# Designing a minibinder for an SRPBCC domain-containing protein

The target is an SRPBCC domain-containing protein from Lewinellaceae, or possibly one domain of it.

Target sequence: MENTVWEFQHAVTCQASCAQIWSFLTDVTNWERLEGTTVNWIRIYGPFDTGTNGETKMPGKMPQRWVIGPVEEERLMVIEVPLEGAVFYNRTELESLEEGKTRILRTMSLAGPNAAGMTDGMQAFEQNAPLGLAKMAREIEAKVAEERKNS

Starting minibinder: SEEREERIRRKLQKALDFLLKFMEKHGLDELKAEYEKAKEIVDDDEVDAEERIIAVNELIDPIEEKKKNKILYLIFRYEFLYYYD

Predicted complex (target, then binder):
Amino acid sequence: MENTVWEFQHAVTCQASCAQIWSFLTDVTNWERLEGTTVNWIRIYGPFDTGTNGETKMPGKMPQRWVIGPVEEERLMVIEVPLEGAVFYNRTELESLEEGKTRILRTMSLAGPNAAGMTDGMQAFEQNAPLGLAKMAREIEAKVAEERKNS
Amino acid sequence: SEEREERIRRKLQKALDFLLKFMEKHGLDELKAEYEKAKEIVDDDEVDAEERIIAVNELIDPIEEKKKNKILYLIFRYEFLYYYD
């Protein structure tokens, strides 16, 4: 990662397997559902694999393009958001702790030639990103529990 | 729901506070009218969440154009709205 100027890492424990978490994360309709009324739509233009493009559309804004970076099934994914002369990275890693229990590690970072001029306000990510990851983990756990009751 | 709409409204008010400070720090006084327009819409009891989000994004767009960077959209989305709706 050339010219990394900011990085923030946080983790949560999720009562689900790596496979269950992966199934949730690679289905972008789950992203759209979690966002609710704050987005118009989220679209992926191909399989969930390295190089696939996607877009997120918020009300009143042109769609924001993102690209799937490195992917290692059930272990690692990186979503890359190209900016002008910089890239924002959202890296997610899964580590099995025991059967049905996984550590989700998220690393957010900003890098690139213009990144140094973009760091103002990044403290907001550090305060709120862990809360978002915890809520996502809870949603995954709820979905897993519901699936068990219906099986 | 009314509760969810009010949570979004409060988040957007915090986002506007952040954007005003950002504008002041970066010398963007020429966009003060755009800020005031967005604030009026967000503070209006008769406006819904979608219209409020649009109003804040209409302020963010010219700020990003003048700074030639897109980080404010990500801060707005990920820290003020994402995971709380």

All structures and binding effects here are computed; no binder was made or tested.

## Helix 4, helix 3 and the tail

Q: With the starting binder as the baseline, what does L74A+F76L do?

A: Computed binding goes down, so the baseline stays. In binder helix 4, L74 rests against the target's hydrophobic V81, L83 and F88, whereas alanine meets only F125. Leucine at 76 loses phenylalanine's contact with target M58. Either loss of nonpolar surface could be responsible.

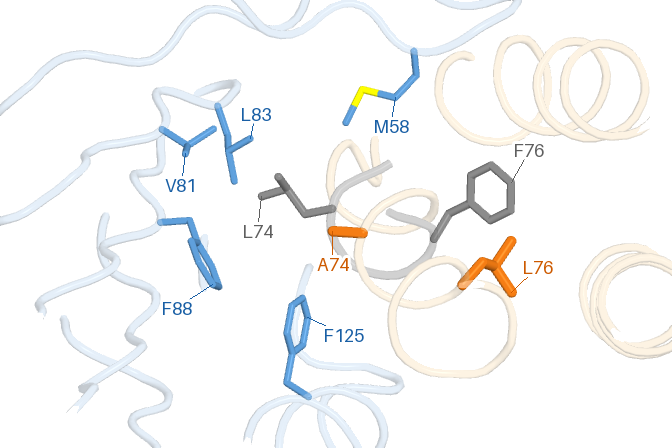
L74A+F76L near target M58, V81, L83, F88 and F125, with old side chains gray, new ones orange and target residues blue. Each close-up shows one of several predicted models, with close polar atoms joined by dashes; the text counts only contacts that most of the models share.

Q: How does the candidate I75K+Y84A fare?

A: Its predicted affinity is lower. Binder I75 lies against target G121 and F125; lysine leaves them for M122 and a hydrogen bond to the D120 backbone. The tail's Y84 only grazes target K135, so the likelier cause is a charge placed on a nonpolar patch.

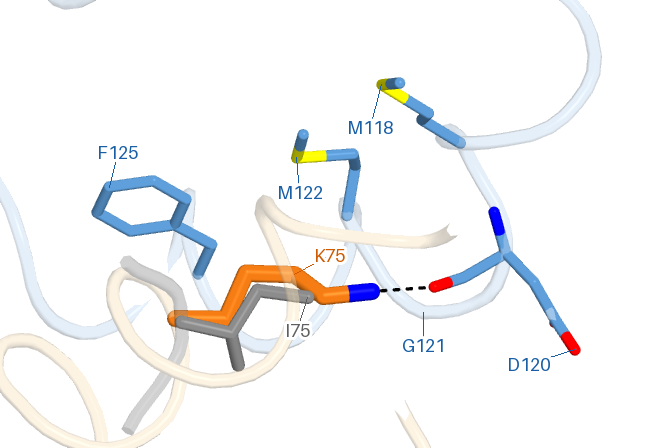
I75K with target D120, G121, M122 and F125.

Q: What follows from I54M+Y82F?

A: The pair is predicted to destabilize the complex. In helix 3, I54 covers target P59 and G60, but methionine keeps only P59. In the tail, phenylalanine merely brushes target E35, which tyrosine lay against. Both substitutions loosen a contact, and their effects cannot be separated.

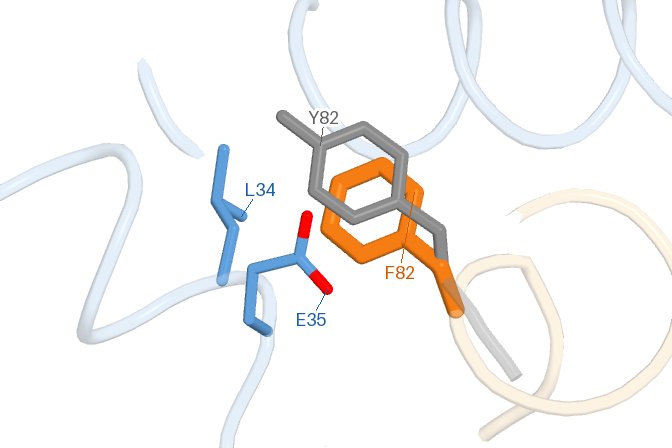
Y82F beside target L34 and E35.

Q: What happens with R77I+D85S?

A: Computed binding falls. Binder R77 forms a salt bridge with target E35 and touches T56 and M58; uncharged isoleucine retains only M58. Serine at the binder's end loses aspartate's hydrogen bond to the target T37 backbone. Either polar link may matter.

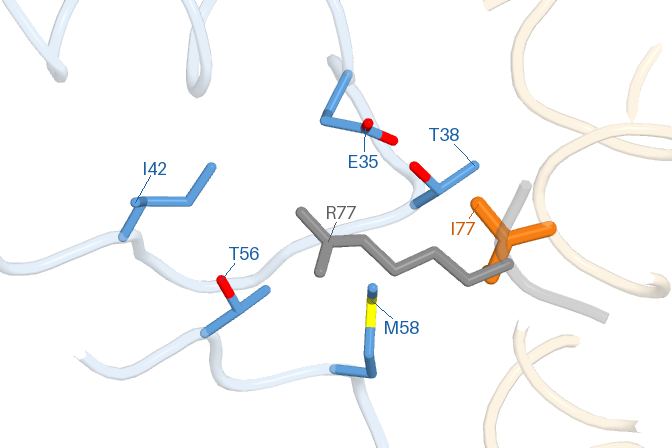
R77I with target E35, T56 and M58.

Q: Where does Y73T+Y82Q leave the design?

A: Predicted affinity is higher, and this candidate becomes the baseline. Binder Y73 spans target M58, K61 and Q64, while the smaller threonine touches just K61 and hydrogen-bonds to it. Glutamine at 82 leaves target E35 and skims N128. The new hydrogen bond is a plausible benefit, though neither substitution is tried alone.

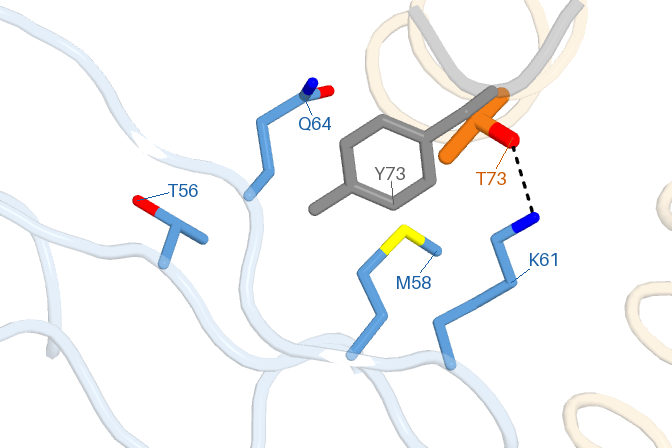
Y73T with target T56, M58, K61 and Q64.

Q: What is the effect of R77I+Y78S?

A: Computed binding drops sharply. Isoleucine at binder 77 touches target M58 and Q64 but again forfeits the E35 salt bridge. Serine at 78 has no lasting contact, whereas tyrosine's ring meets target F125. Losing that aromatic packing probably compounds the loss of arginine.

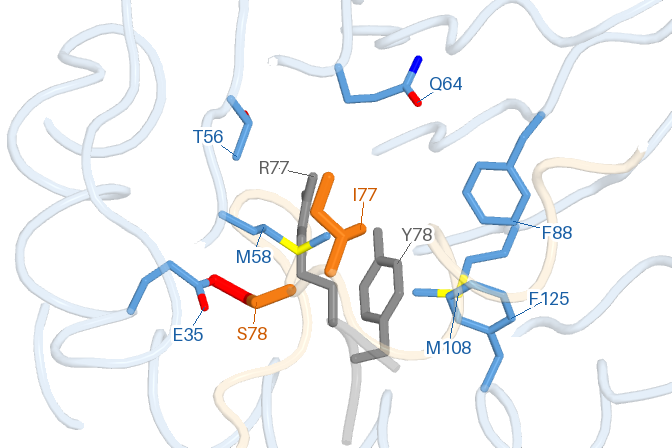
R77I+Y78S with target E35, T56, M58, Q64 and F125.

Q: What does L74V+Y84A do to the complex?

A: It is predicted to stabilize it, and both substitutions are carried forward. Valine at binder 74 gives up target V81 but keeps L83 and F88, which the earlier alanine did not. Alanine at 84, like tyrosine, makes only glancing contact. Binder I71 now reaches target L110, I75 reaches M122, and the Y83 backbone hydrogen-bonds to E35. A compact valine may let helix 4 settle better, though Y84A could share the credit.

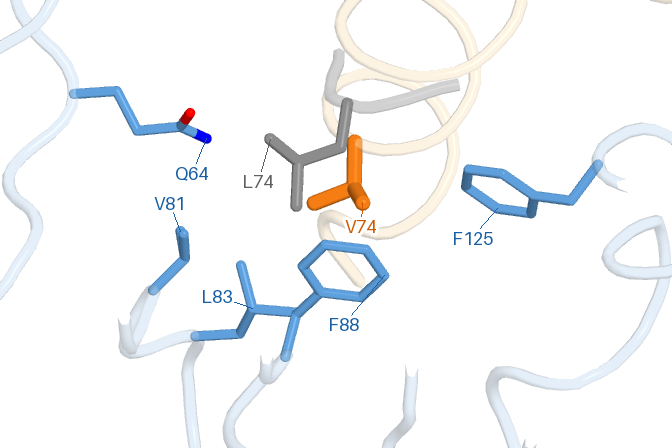
L74V with target V81, L83 and F88.

Q: How does E79T fare on its own?

A: Computed binding goes up, making this the baseline. Just past helix 4, threonine keeps glutamate's packing against target A124, F125 and N128 but loses its hydrogen bonds to N128 and A129. Elsewhere, binder R4 and I53 engage target T37, and N69 meets target E84, while a few packing contacts lapse, including V74 with target L83. A short, neutral side chain may suit this uncharged surface, but the local contacts alone do not explain the gain.

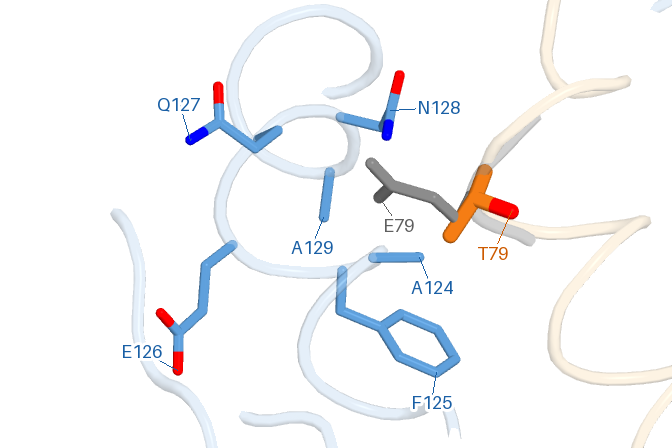
E79T beside target A124, F125, N128 and A129.

## The start of helix 4 and the surrounding contacts

Q: What comes of K70V?

A: Predicted affinity is much lower. At the start of helix 4, binder K70 hydrogen-bonds through its backbone to target E84; valine makes no stable contact. The newly gained contacts of binder R4, I53 and N69 also disappear. Since the lost bond belongs to the backbone, lysine presumably acts indirectly, perhaps by favoring this position beside the acidic E84.

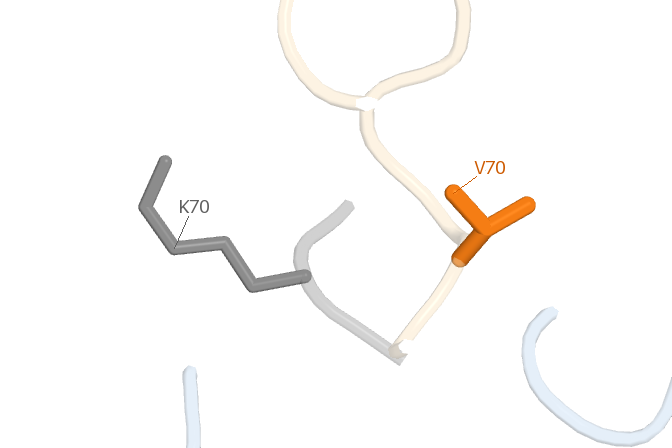
K70V, with the old binder laid onto the new pose and no target residue close enough to draw.

Q: And K70E+A84L?

A: The candidate is predicted to destabilize the complex greatly. Glutamate at binder 70 touches target L83 but loses the backbone bond to target E84, whose charge may repel it. Leucine at binder 84 sits more firmly against target T38 than alanine does, without rescuing the pair.

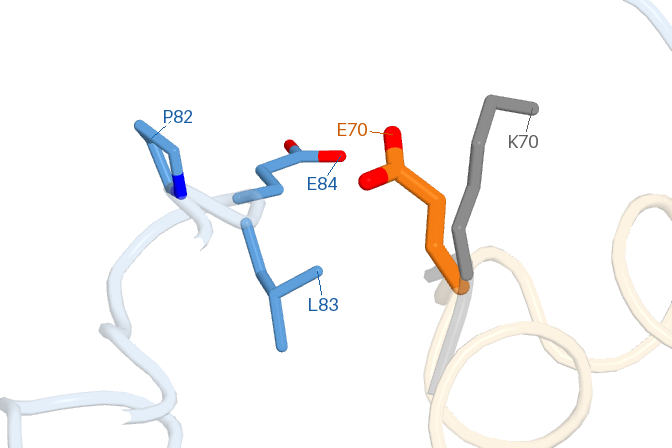
K70E with target P82, L83 and E84.

Q: What does I54V+I75Q do?

A: Computed binding goes down steeply. Valine at binder 54 keeps target P59 but loses G60, as methionine did. Glutamine at 75 stays against target F125 and hydrogen-bonds to the G121 backbone, but gives up isoleucine's packing on G121 and M122. A polar bond seems a poor replacement for that hydrophobic fit.

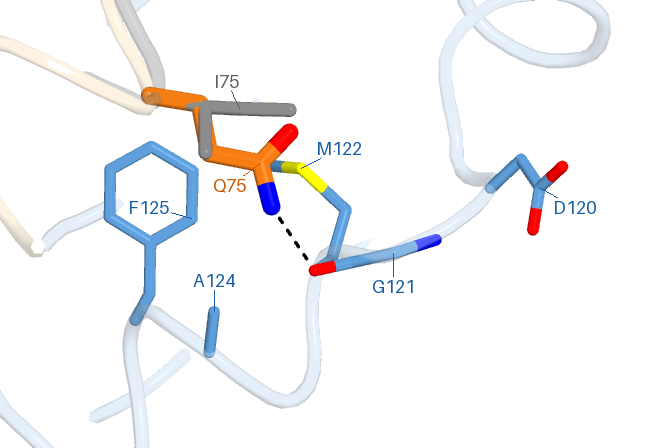
I75Q with target G121, M122 and F125.

Q: How does K25E+I75Q compare with the baseline?

A: Predicted affinity is far lower. In helix 1, K25 forms a salt bridge with target D120; glutamate carries the same charge as D120 and loses contact. Glutamine at 75 now bonds to the D120 backbone and again loses G121 and M122 packing. I75Q appears in both large declines, which implicates it without isolating it.

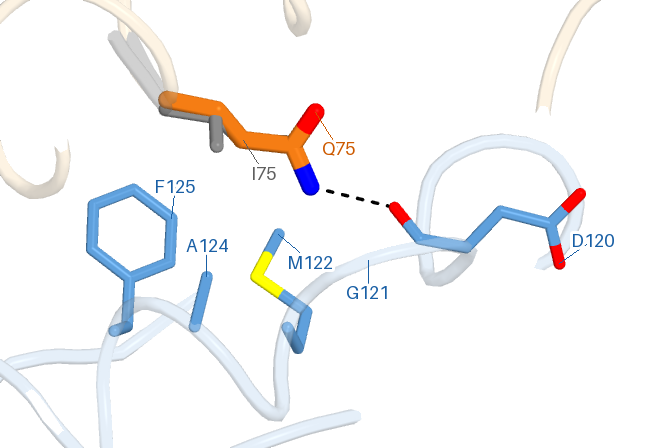
I75Q with target D120, G121, M122 and F125.

Q: What is the result of K70P?

A: Computed binding declines. Proline rests on target L83, but the backbone bond to target E84 is gone, and binder Y78 loses target M108. Proline lacks a backbone NH, yet valine and glutamate lose the same bond, so the common factor appears to be lysine's removal.

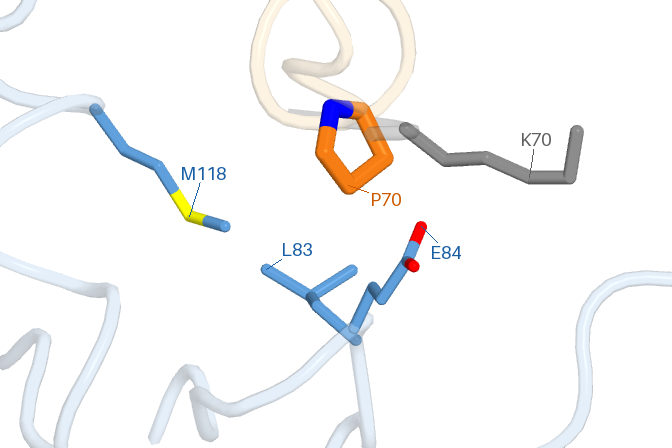
K70P with target L83, E84 and M118.

Q: What happens with E58Q+K68R?

A: These substitutions are predicted to destabilize the complex. Binder E58, in helix 3, only skims target G60, and K68, in the following loop, only skims target E84; neither replacement holds a contact. Binder N69 and K70 also let go of target E84. Such faint direct contacts explain little, so a shift in pose may be involved.

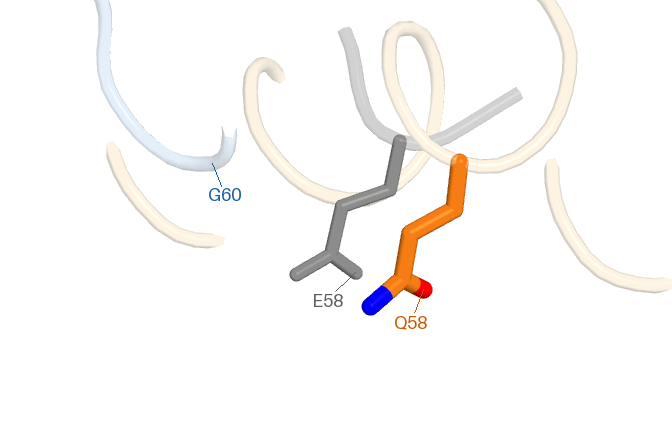
E58Q near target G60.

Q: What does K70V+L81Y give?

A: Predicted affinity is lower. Valine at binder 70 again lacks the bond to target E84, though here it touches target L83. Tyrosine at 81 keeps leucine's packing and backbone bond with target T38 and extends to M58. The decline is smaller than with K70V alone, suggesting that the larger ring partly compensates.

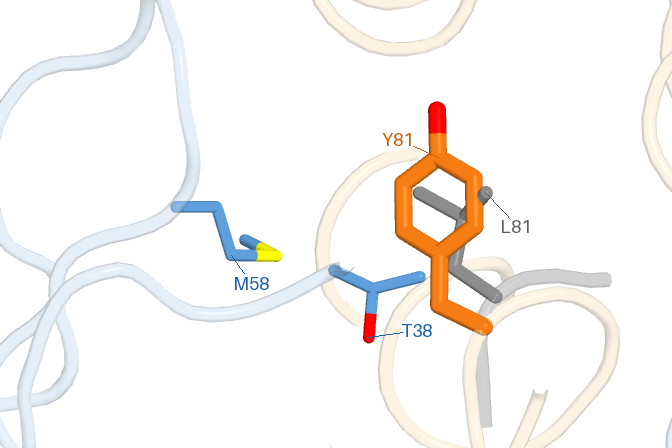
L81Y with target T38 and M58.

Q: How does E65K+V74I fare?

A: Computed binding goes down. Binder position 65, in helix 3, has no regular target contact with either charge. Isoleucine at 74 adds target L83 to valine's F88 contact, but binder N69 and K70 lose target E84. The extra bulk may displace helix 4, although the charge reversal could also contribute.

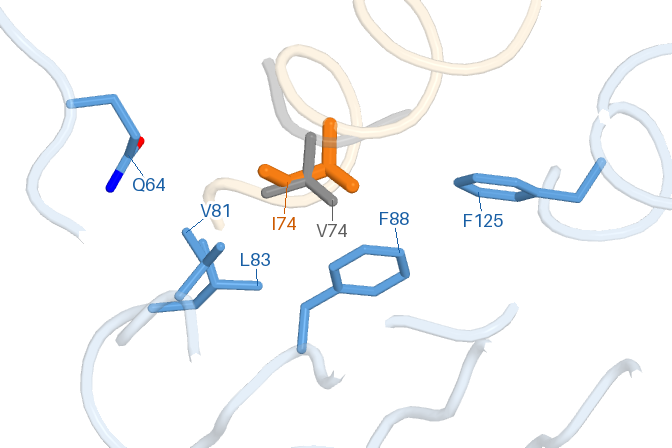
V74I with target V81, L83 and F88.

Q: What is the effect of Q82L?

A: It is predicted to destabilize the complex. Binder Q82 lightly touches target E35, N128, A129 and G132, while leucine settles against G132. Binder L81 loses its backbone bond to target T38, and N69 and K70 lose target E84. This partly polar site may prefer glutamine, consistent with the earlier decline involving phenylalanine here.

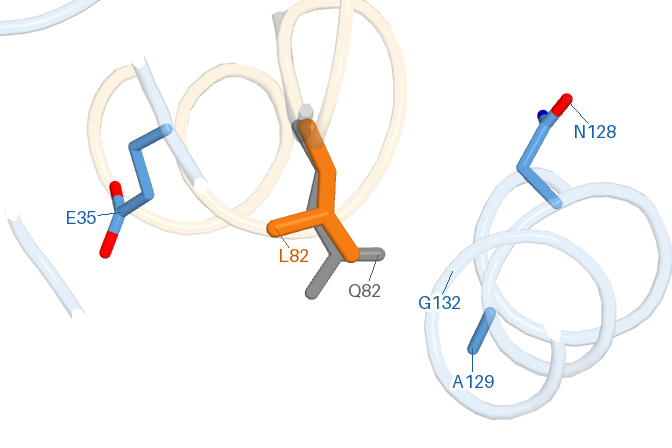
Q82L with target E35, N128, A129 and G132.

## The interface as a whole

The best design carries Y73T+L74V+E79T+Y82Q+Y84A. Its predicted affinity is much higher than the starting binder's, and its interface is modelled with confidence.

Final minibinder: SEEREERIRRKLQKALDFLLKFMEKHGLDELKAEYEKAKEIVDDDEVDAEERIIAVNELIDPIEEKKKNKILTVIFRYTFLQYAD

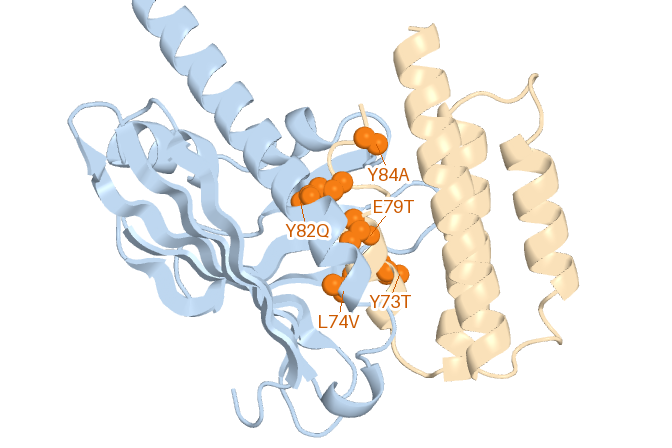
The whole final complex, with the target pale blue, the binder pale orange and side chains that differ from the start as orange spheres.

The predictions favor a hydrophobic face on binder helix 4: I71 against target L110, M118 and M122, a compact V74 against F88, I75 against G121, M122 and F125, and an aromatic Y78 against F88, M108 and F125. Short threonines suit binder 73, bonding to target K61, and 79, beside target A124, F125 and N128.

Around this core, the models favor lysine at binder 70 near target E84, lysine at 25 opposite target D120, and arginine at 77, which ends up hydrogen-bonded to target T56 and Q64. In helix 3, I54 covers target P59 and G60, while the acidic D61 and E64, never varied, pair with target K61. In the tail, binder L81, Y83 and D85 hold the target stretch from L34 to T38, with glutamine favored at 82.

The predictions argue against replacing binder K70 or putting leucine at 82. Paired substitutions also warn, less conclusively, against polar residues at 75, alanine or isoleucine at 74, isoleucine at 77, serine at 78 and an acid at 25. An added local contact does not ensure higher predicted affinity, especially when contacts elsewhere give way.